# A nanobody against the charged and greasy face of a MoaD family protein

This site, on a MoaD family protein from Eubacteriales, posed a problem of mixed chemistry. Hydrophobic side chains lay among acidic and basic ones, and covering a greasy surface can be costly if it strands a neighbouring charge away from water.

Target sequence: MIEIRLKTILGIVNLVGGLKEQKVYIEQDARVFDLLEILVLKYGHEFKQKIFDDSMEINRGIAMFINGRNIYALDGLKTKLCLGDEFLIFPPVGGG

Starting nanobody sequence: QVQLQESGGGLVQAGGSLRLSCAASGRTLSSKAMGWFRQAPGKEREFVAAVRGSVGMTYNADSVKGRFTISRDNAKNTVSLQMNSLKPEDTAVYYCAAVGFNEETEKFGDYWGQGTQVTVSS

This is the structural model for those sequences.
């Protein structure tokens, strides 16, 4: 079991219980997609709709970071998580 | 495609117990996360409990900690929710759900059952 620090900002905070930061416990060798599976179950429809499009792919403009690095500079959704990693979900921002 | 079927709902007196079961059938995604939600009349659907991983890590809503126990039988593709010390506020339609990531298509899927009514009389 490993502890991940989930960080959220802006409109995502209310979708995860109003917490800007929380601890999520998950199995060793878990990947980003494993974390997203439990978050969708835990936080339900409104979280799912913010993060995923109608095809259940990550919505355009959502960014996810591990320790400050965009996951798509790593292995994307298959990126491994390690004990104590900081995982940030960043919603679309800017002129939209 | 995953199909989910709940069973075990019914009427029970406060302080009693029920065991819900959910059978998953059809094409299996990674099947790593399964859980239960509930929806009382006039309220939004809320998380109850989930289980994931081969070790069977469990997650519970604060409102049911110590009273409800989720378990999964991976060989049978079933998940169960043992509900003890039931209270009238536990009255709701209970839904089974599954979420999985398909590594080949790199897409998620989420699947929901039809729901089963649990009514706890005072």
């Amino acid at each position: 079991m490993i502890e991940i620090r989930l960080k959220t900002i802006l409109g995502i905070v209310n979708l995860v219980g109003g917490l800007k930061e929380q601890k999520v416990y998950i199995e060793q060798d878990a990947r980003v997609f494993d974390l997203l599976e439990i978050l969708v179950l835990k936080y339900g429809h409104e979280f799912k709709q913010k993060i995923f499009d109608d095809s259940m792919e990550i919505n355009r403009g959502i960014a996810m970071f591990i320790n400050g690095r965009n996951i798509y500079a790593l292995d994307g959704l298959k990126t491994k998580l390690c004990l104590g990693d900081e995982f940030l979900i960043f919603p679309p921002v800017g002129g939209g | 495609q995953v199909q989910l079927q709940e069973s075990g709902g019914g009427l029970v007196q406060a302080g009693g117990s029920l065991r819900l079961s959910c059978a998953a059938s059809g094409r299996t995604l990674s099947s790593k996360a399964m859980g239960w939600f509930r929806q009382a009349p006039g309220k939004e659907r809320e998380f109850v409990a989930a289980v994931r991983g081969s070790v069977g890590m469990t997650y519970n809503a604060d409102s049911v900690k110590g009273r409800f126990t989720i378990s999964r039988d991976n060989a049978k593709n079933t998940v169960s929710l043992q509900m003890n010390s039931l209270k009238p506020e536990d009255t709701a339609v209970y839904y089974c759900a599954a979420v999985g990531f398909n590594e080949e298509t790199e897409k998620f899927g989420d699947y929901w059952g039809q729901g089963t009514q649990v009514t706890v009389s005072s």

All structures were models, and every gain, loss or tie in binding was computed rather than measured. Numbering is sequential along each chain, not by an antibody scheme. Every replacement was in the nanobody, and each variant was built on the best design so far and compared with it.

## The hydrophobic patch and the acidic cluster

Introducing p.Ser30Ala, p.Arg52Asn, p.Phe101His and p.Phe108Trp sharply decreased predicted affinity. No reliable complex emerged, so only the old contacts offered clues. In CDR2, Arg52 had formed salt bridges with target Glu27, Asp34 and Glu37, which neutral asparagine cannot do. In CDR3, Phe101 had rested on target Phe33 and Leu77, and Phe108 on Phe33, Leu36, Glu37, Phe52 and Met56. Binder Ser30 had no lasting contact.

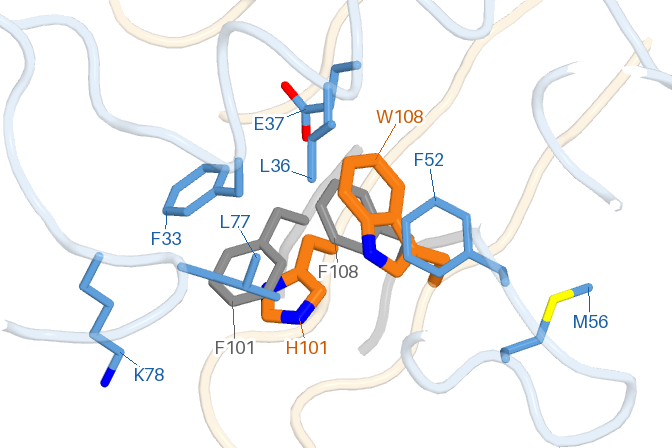
Replacements p.Phe108Trp and p.Phe101His near target Phe33, Leu36, Phe52 and Leu77, with old side chains gray, new ones orange and target residues blue. Here and below, any dashes link polar atoms that lie close in one sampled model; the discussion ignores those that don't recur across predictions.

Modelling p.Gly35Asn with p.Phe108Ser gave far poorer predicted binding, and the binder could not be placed with confidence. Serine probably left the hydrophobic patch under binder Phe108 uncovered. However, asparagine also added bulk where Gly35, in CDR1, had just grazed target Leu41.

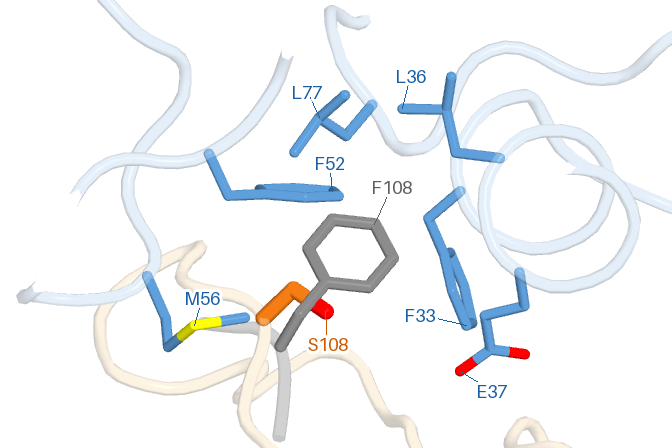
Replacement p.Phe108Ser beside target Phe33, Leu36, Phe52 and Met56.

Carrying p.Arg52Phe and p.Phe108Tyr, the binder was predicted to bind much worse, again without a dependable structure. The first replacement removed the positive charge facing the target's acidic cluster, and the second brought a hydroxyl to a largely nonpolar patch. Either could have been costly.

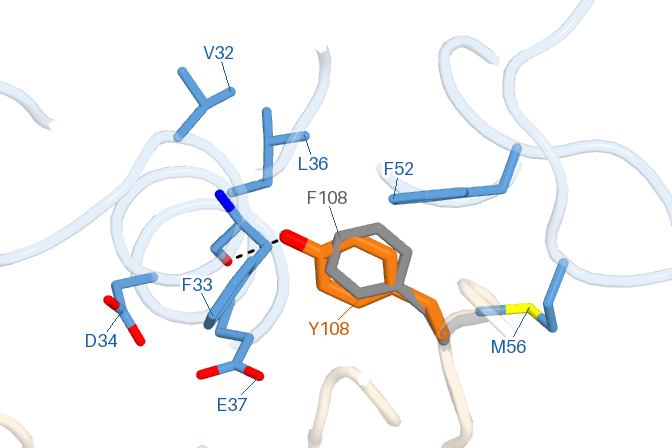
Replacement p.Phe108Tyr beside target Phe33, Leu36, Glu37 and Phe52.

## The strand and the helix face

The variant with p.Arg52Tyr, p.Gly53Ala, p.Tyr59His and p.Ala97Asp showed reduced predicted binding, and its placement was uncertain. Binder Tyr59 had hydrogen-bonded to the backbone of target Tyr25 and leaned on Ile38, while Gly53 had only skimmed Glu27. Losing Arg52 was one plausible cause; another was putting a charge at binder position 97, next to hydrophobic target Leu41.

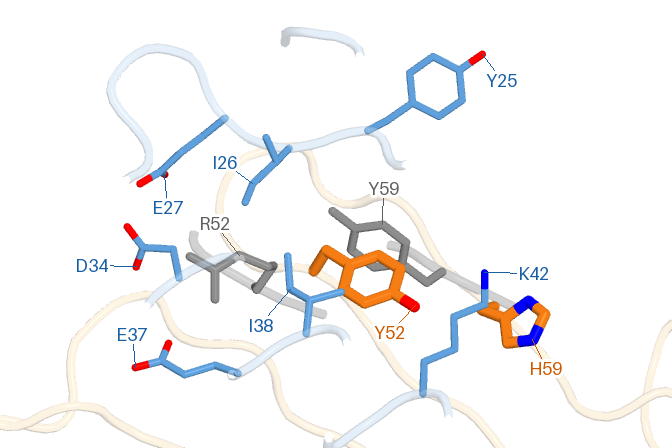
Replacements p.Arg52Tyr and p.Tyr59His near target Tyr25, Glu27, Asp34 and Ile38.

Introducing p.Ala50Leu, p.Tyr59Ser, p.Gly100Tyr and p.Phe101Glu greatly lowered computed affinity and left no trustworthy model. Binder Ala50 had sat against target Leu41, and Gly100 had brushed Glu37. Glutamate at position 101 may have been repelled by Glu37, although crowding from leucine or the loss of Tyr59 could also have contributed.

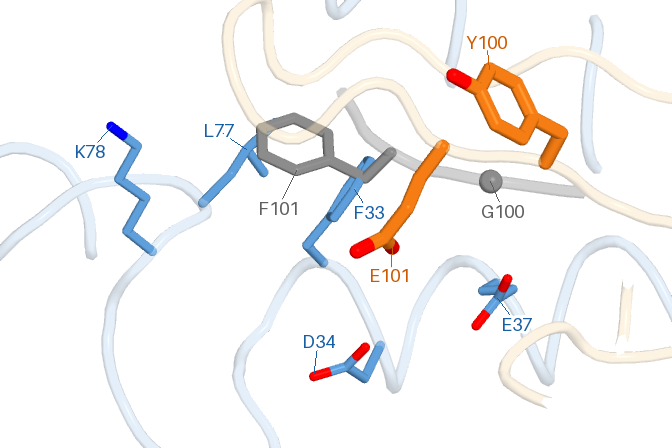
Replacements p.Phe101Glu and p.Gly100Tyr near target Phe33, Asp34 and Glu37.

## The edges of the site

Evaluating p.Tyr59Asn with p.Asp110Tyr suggested essentially no change in predicted binding. Binder Asn59 gave up the contacts with target Tyr25 and Ile38 and hardly reached Lys42. In CDR3, Tyr110 exchanged the salt bridge to target Lys48 for packing against that lysine and Val40. Either the lost interactions were dispensable or the new packing offset them. The starting design was kept.

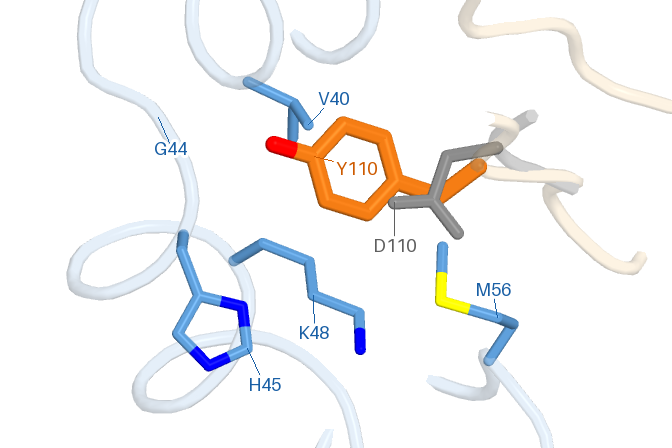
Replacement p.Asp110Tyr beside target Val40, Lys48 and Met56.

With p.Ser30Arg, p.Ala33Val, p.Tyr59His and p.Phe101Met, the binder was expected to bind worse. Its Arg30 found no steady partner, Val33 kept target Leu41 but lost Glu37, and His59 kept Ile38 but lost Tyr25. Binder Met101 still touched target Phe33 but shifted from Leu77 toward Leu36 and Phe52, while Glu103 lost its backbone hydrogen bond to target Lys78. New contacts elsewhere, including binder Phe108 against target Val40, apparently did not compensate.

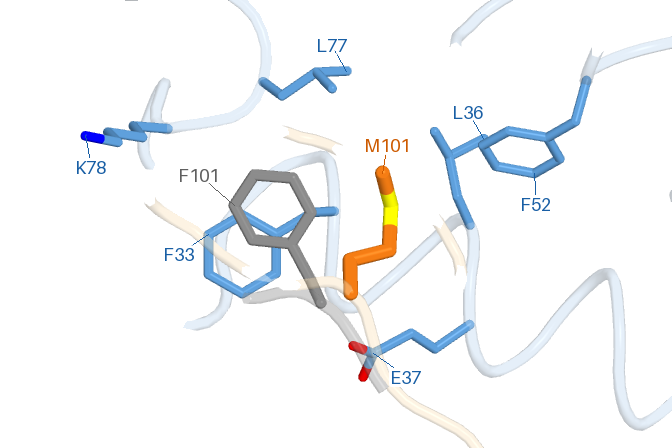
Replacement p.Phe101Met among target Phe33, Leu36, Phe52 and Leu77.

The variant combining p.Val99Gly, p.Phe101Tyr, p.Glu106Asp and p.Asp110Leu showed greatly reduced binding in the prediction, with no credible docked arrangement. Glycine removed the side chain that had covered target Glu37, Val40 and Leu41. Aspartate shortened the reach toward target Lys78, and leucine could not pair with the charge of Lys48. The effect of the added hydroxyl at binder position 101 could not be separated from these.

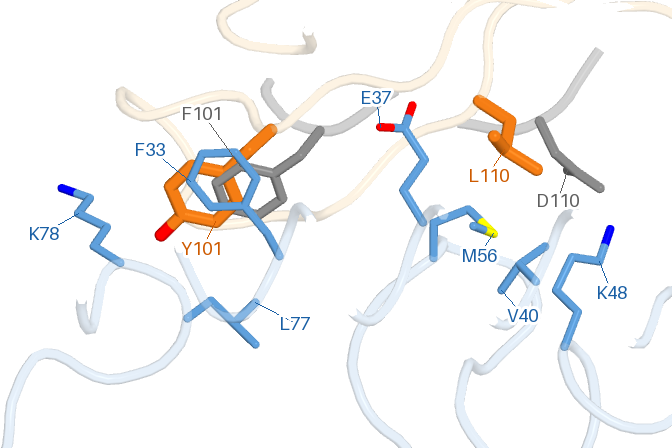
Replacements p.Phe101Tyr and p.Asp110Leu near target Phe33, Lys48, Met56 and Leu77.

Introducing p.Met57Val and p.Asp110Glu increased predicted affinity, and both were carried forward. In CDR2, Val57 retained contact with target Met1, Ile26 and Glu27, though not Tyr25. Binder Glu110 kept the salt bridge to target Lys48 but left Met56. Elsewhere, binder Ala33 gained target Ile38, and Phe108 lost its backbone hydrogen bond to Met56. Framework Glu44 no longer lay close to target Glu46, so relief of charge repulsion may have helped, as may valine's lower flexibility.

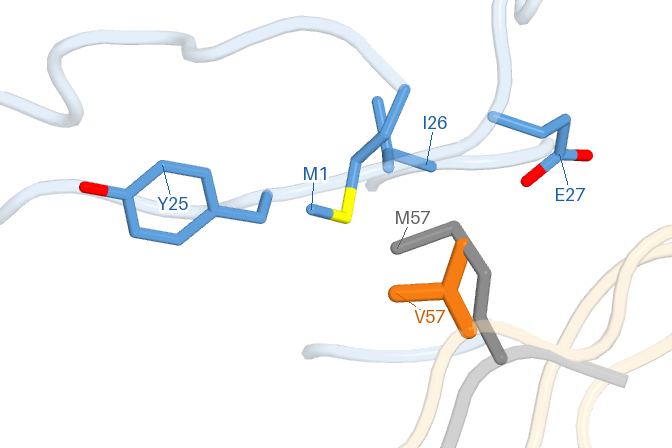
Replacement p.Met57Val beside target Met1, Tyr25, Ile26 and Glu27.

## Around the target's Glu37 and Glu27

Modelling p.Gly35Asn with p.Phe101Tyr pointed to far poorer computed binding. Binder Tyr101 preserved the old ring's contacts and added target Lys78, while Asn35 only grazed Leu41. However, binder Lys32 lost its salt bridge to target Glu37, and Ala33 lost Glu37 and Ile38. This suggested that CDR1 had been disturbed, perhaps by the new side chain at position 35.

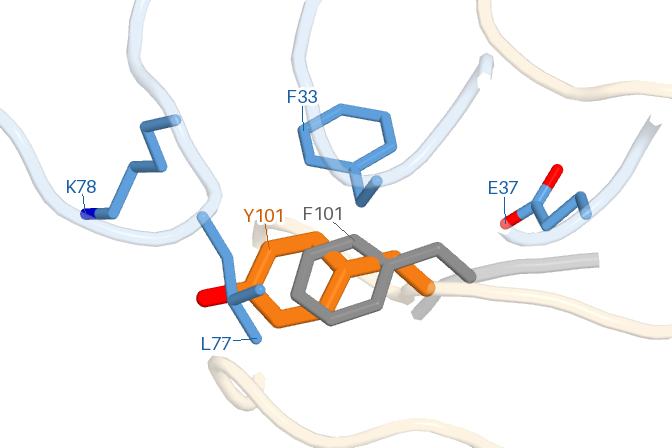
Replacement p.Phe101Tyr beside target Phe33, Glu37, Leu77 and Lys78.

Carrying p.Ala33Ser and p.Arg52Leu, the binder fell far below the best design so far in predicted binding and had no well-defined position. Serine made the contact with target Glu37 and Ile38 more polar, and leucine offered the acidic cluster no countercharge. Every variant lacking binder Arg52 had fared worse, which suggested that its charge mattered, although it was never replaced alone.

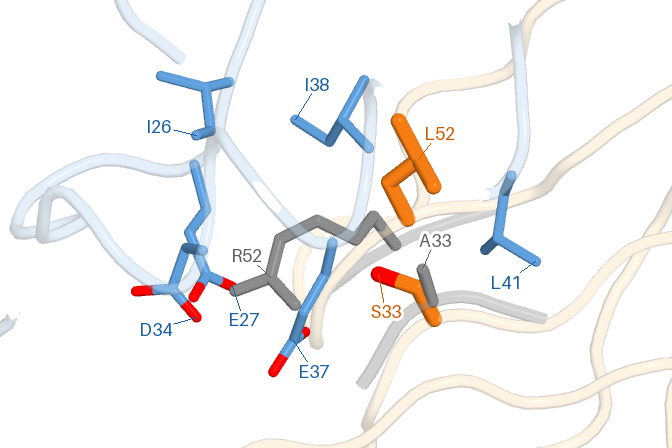
Replacements p.Arg52Leu and p.Ala33Ser near target Glu27, Asp34, Glu37 and Ile38.

The variant with p.Ser54Arg and p.Phe101Tyr showed improved predicted binding and became the best design so far. In CDR2, Ser54 had lacked a steady partner, whereas Arg54 hydrogen-bonded to target Glu27 through its backbone. Its charge may also have suited this acidic region, though no salt bridge appeared. Binder Tyr101 kept target Phe33, Leu77 and the backbone bond to Glu37. Tyrosine was therefore acceptable here, making binder Asn35 the likelier cause of the loss when those two were paired.

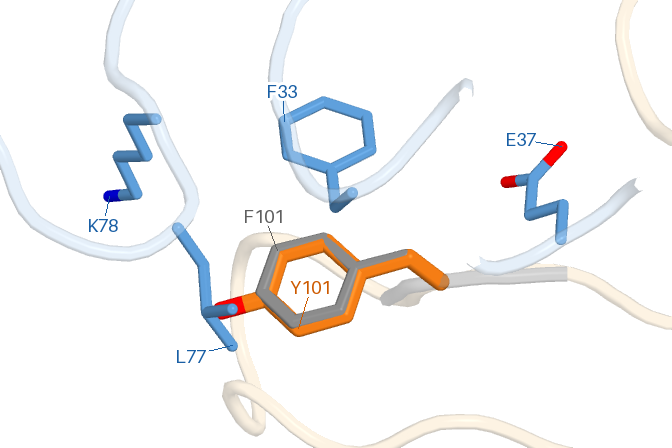
Replacement p.Phe101Tyr near target Phe33, Glu37 and Leu77.

Introducing p.Tyr59Met and p.Val99Tyr steeply decreased computed affinity. Binder Met59 kept target Ile38 but lost Tyr25, and Tyr99 kept Val40 and Leu41 but lost Glu37. Binder Arg54 and Val57 also lost their contacts with target Glu27. Since an earlier variant had tolerated losing Tyr59, the bulky ring at position 99 was the stronger suspect, possibly shifting the binder on the helix.

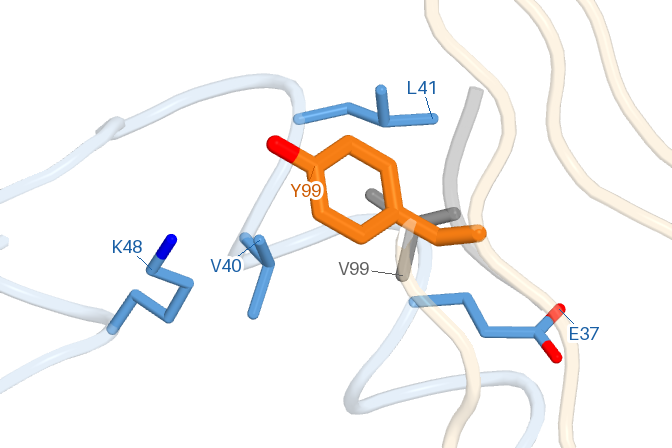
Replacement p.Val99Tyr beside target Glu37, Val40, Leu41 and Lys48.

Evaluating p.Ala50Lys with p.Val57Pro gave much weaker predicted binding, and no convincing complex formed. Lysine put a long, charged side chain where alanine had met target Leu41, close to Lys42. Proline may have distorted the binder's backbone where it ran past target Met1, Ile26 and Glu27.

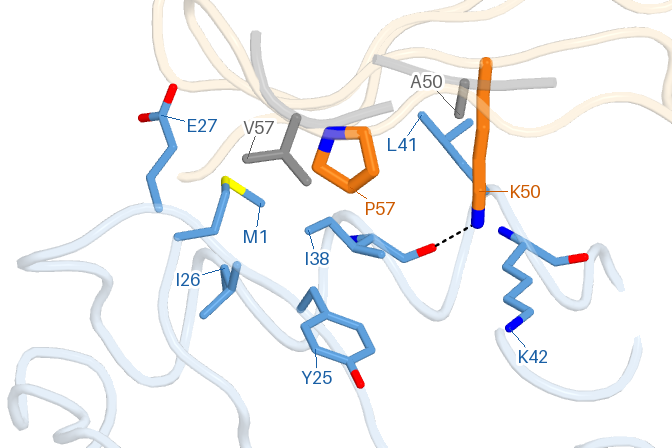
Replacements p.Val57Pro and p.Ala50Lys near target Met1, Ile26, Leu41 and Lys42.

With p.Lys32His, p.Gly100Phe, p.Asn102Asp and p.Gly109Tyr, the binder was predicted to bind better, and all were retained. In CDR1, His32 replaced a salt bridge to target Glu37 with a hydrogen bond and packing. Binder Phe100 only skimmed Glu37, as glycine had, and positions 102 and 109 still had no stable contact. The contacts explained little of the gain, though replacing glycines may have stiffened CDR3.

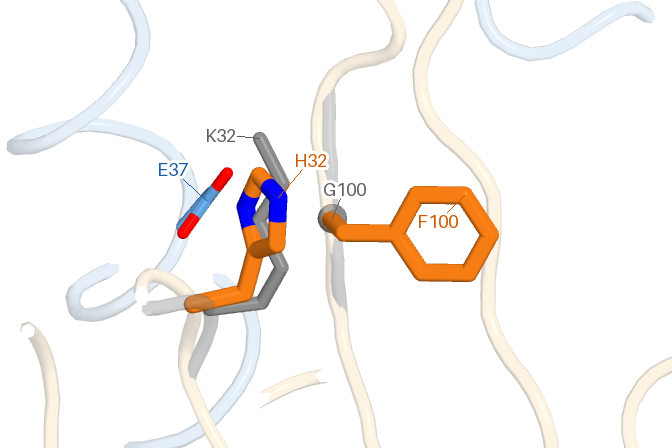
Replacements p.Lys32His and p.Gly100Phe beside target Glu37.

The variant with p.Ser31Gly and p.Val55Ala showed about the same predicted binding and was not adopted. Binder position 31 lost a marginal contact with target Glu37, while Ala33 regained Ile38. Binder Ala55 stopped packing against target Glu27 but kept its backbone hydrogen bond there, an interaction that needs no particular side chain.

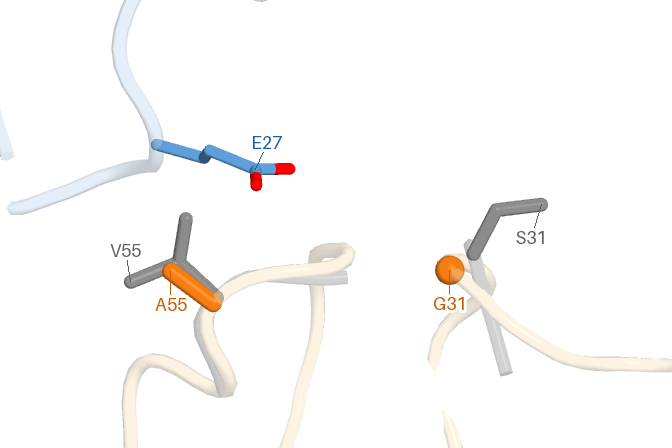
Replacements p.Val55Ala and p.Ser31Gly, with target Glu27 drawn.

## The whole interface

The best design overall carried p.Lys32His, p.Ser54Arg, p.Met57Val, p.Gly100Phe, p.Phe101Tyr, p.Asn102Asp, p.Gly109Tyr and p.Asp110Glu. It was predicted to bind far better than the starting nanobody, with a confidently modelled interface.

Final sequence: QVQLQESGGGLVQAGGSLRLSCAASGRTLSSHAMGWFRQAPGKEREFVAAVRGRVGVTYNADSVKGRFTISRDNAKNTVSLQMNSLKPEDTAVYYCAAVFYDEETEKFYEYWGQGTQVTVSS

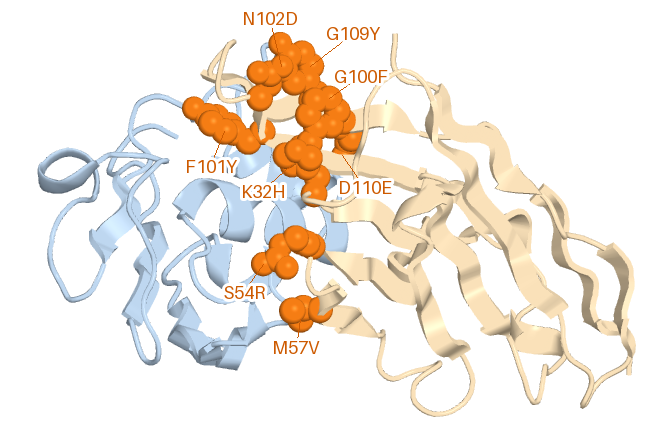
The final complex, with the target pale blue, the binder pale orange and side chains that differ from the start as orange spheres.

Because replacements always came in groups, the preferences at single positions remained inferences. The predictions favored binder Arg52 facing the target's Glu27, Asp34 and Glu37, supported by His32 and by backbone hydrogen bonds from positions 54 and 55. For the hydrophobic patch around target Phe33, they favored binder Phe108, with phenylalanine or tyrosine at 101. Against the target helix bearing Glu37 and Leu41, they favored compact binder residues: Ala33, Gly35, Ala50 and Val99.

At the edges, the favored design set binder Val57 against target Ile26, and Glu103, Glu106 and Glu110 against target Arg31, Lys78 and Lys48, respectively. Binder positions 31, 55, 59 and 110 appeared more forgiving. The predictions argued against removing the charge at 52, replacing Phe108, resizing Val99, or bringing bulky or charged side chains up against the target's Leu41.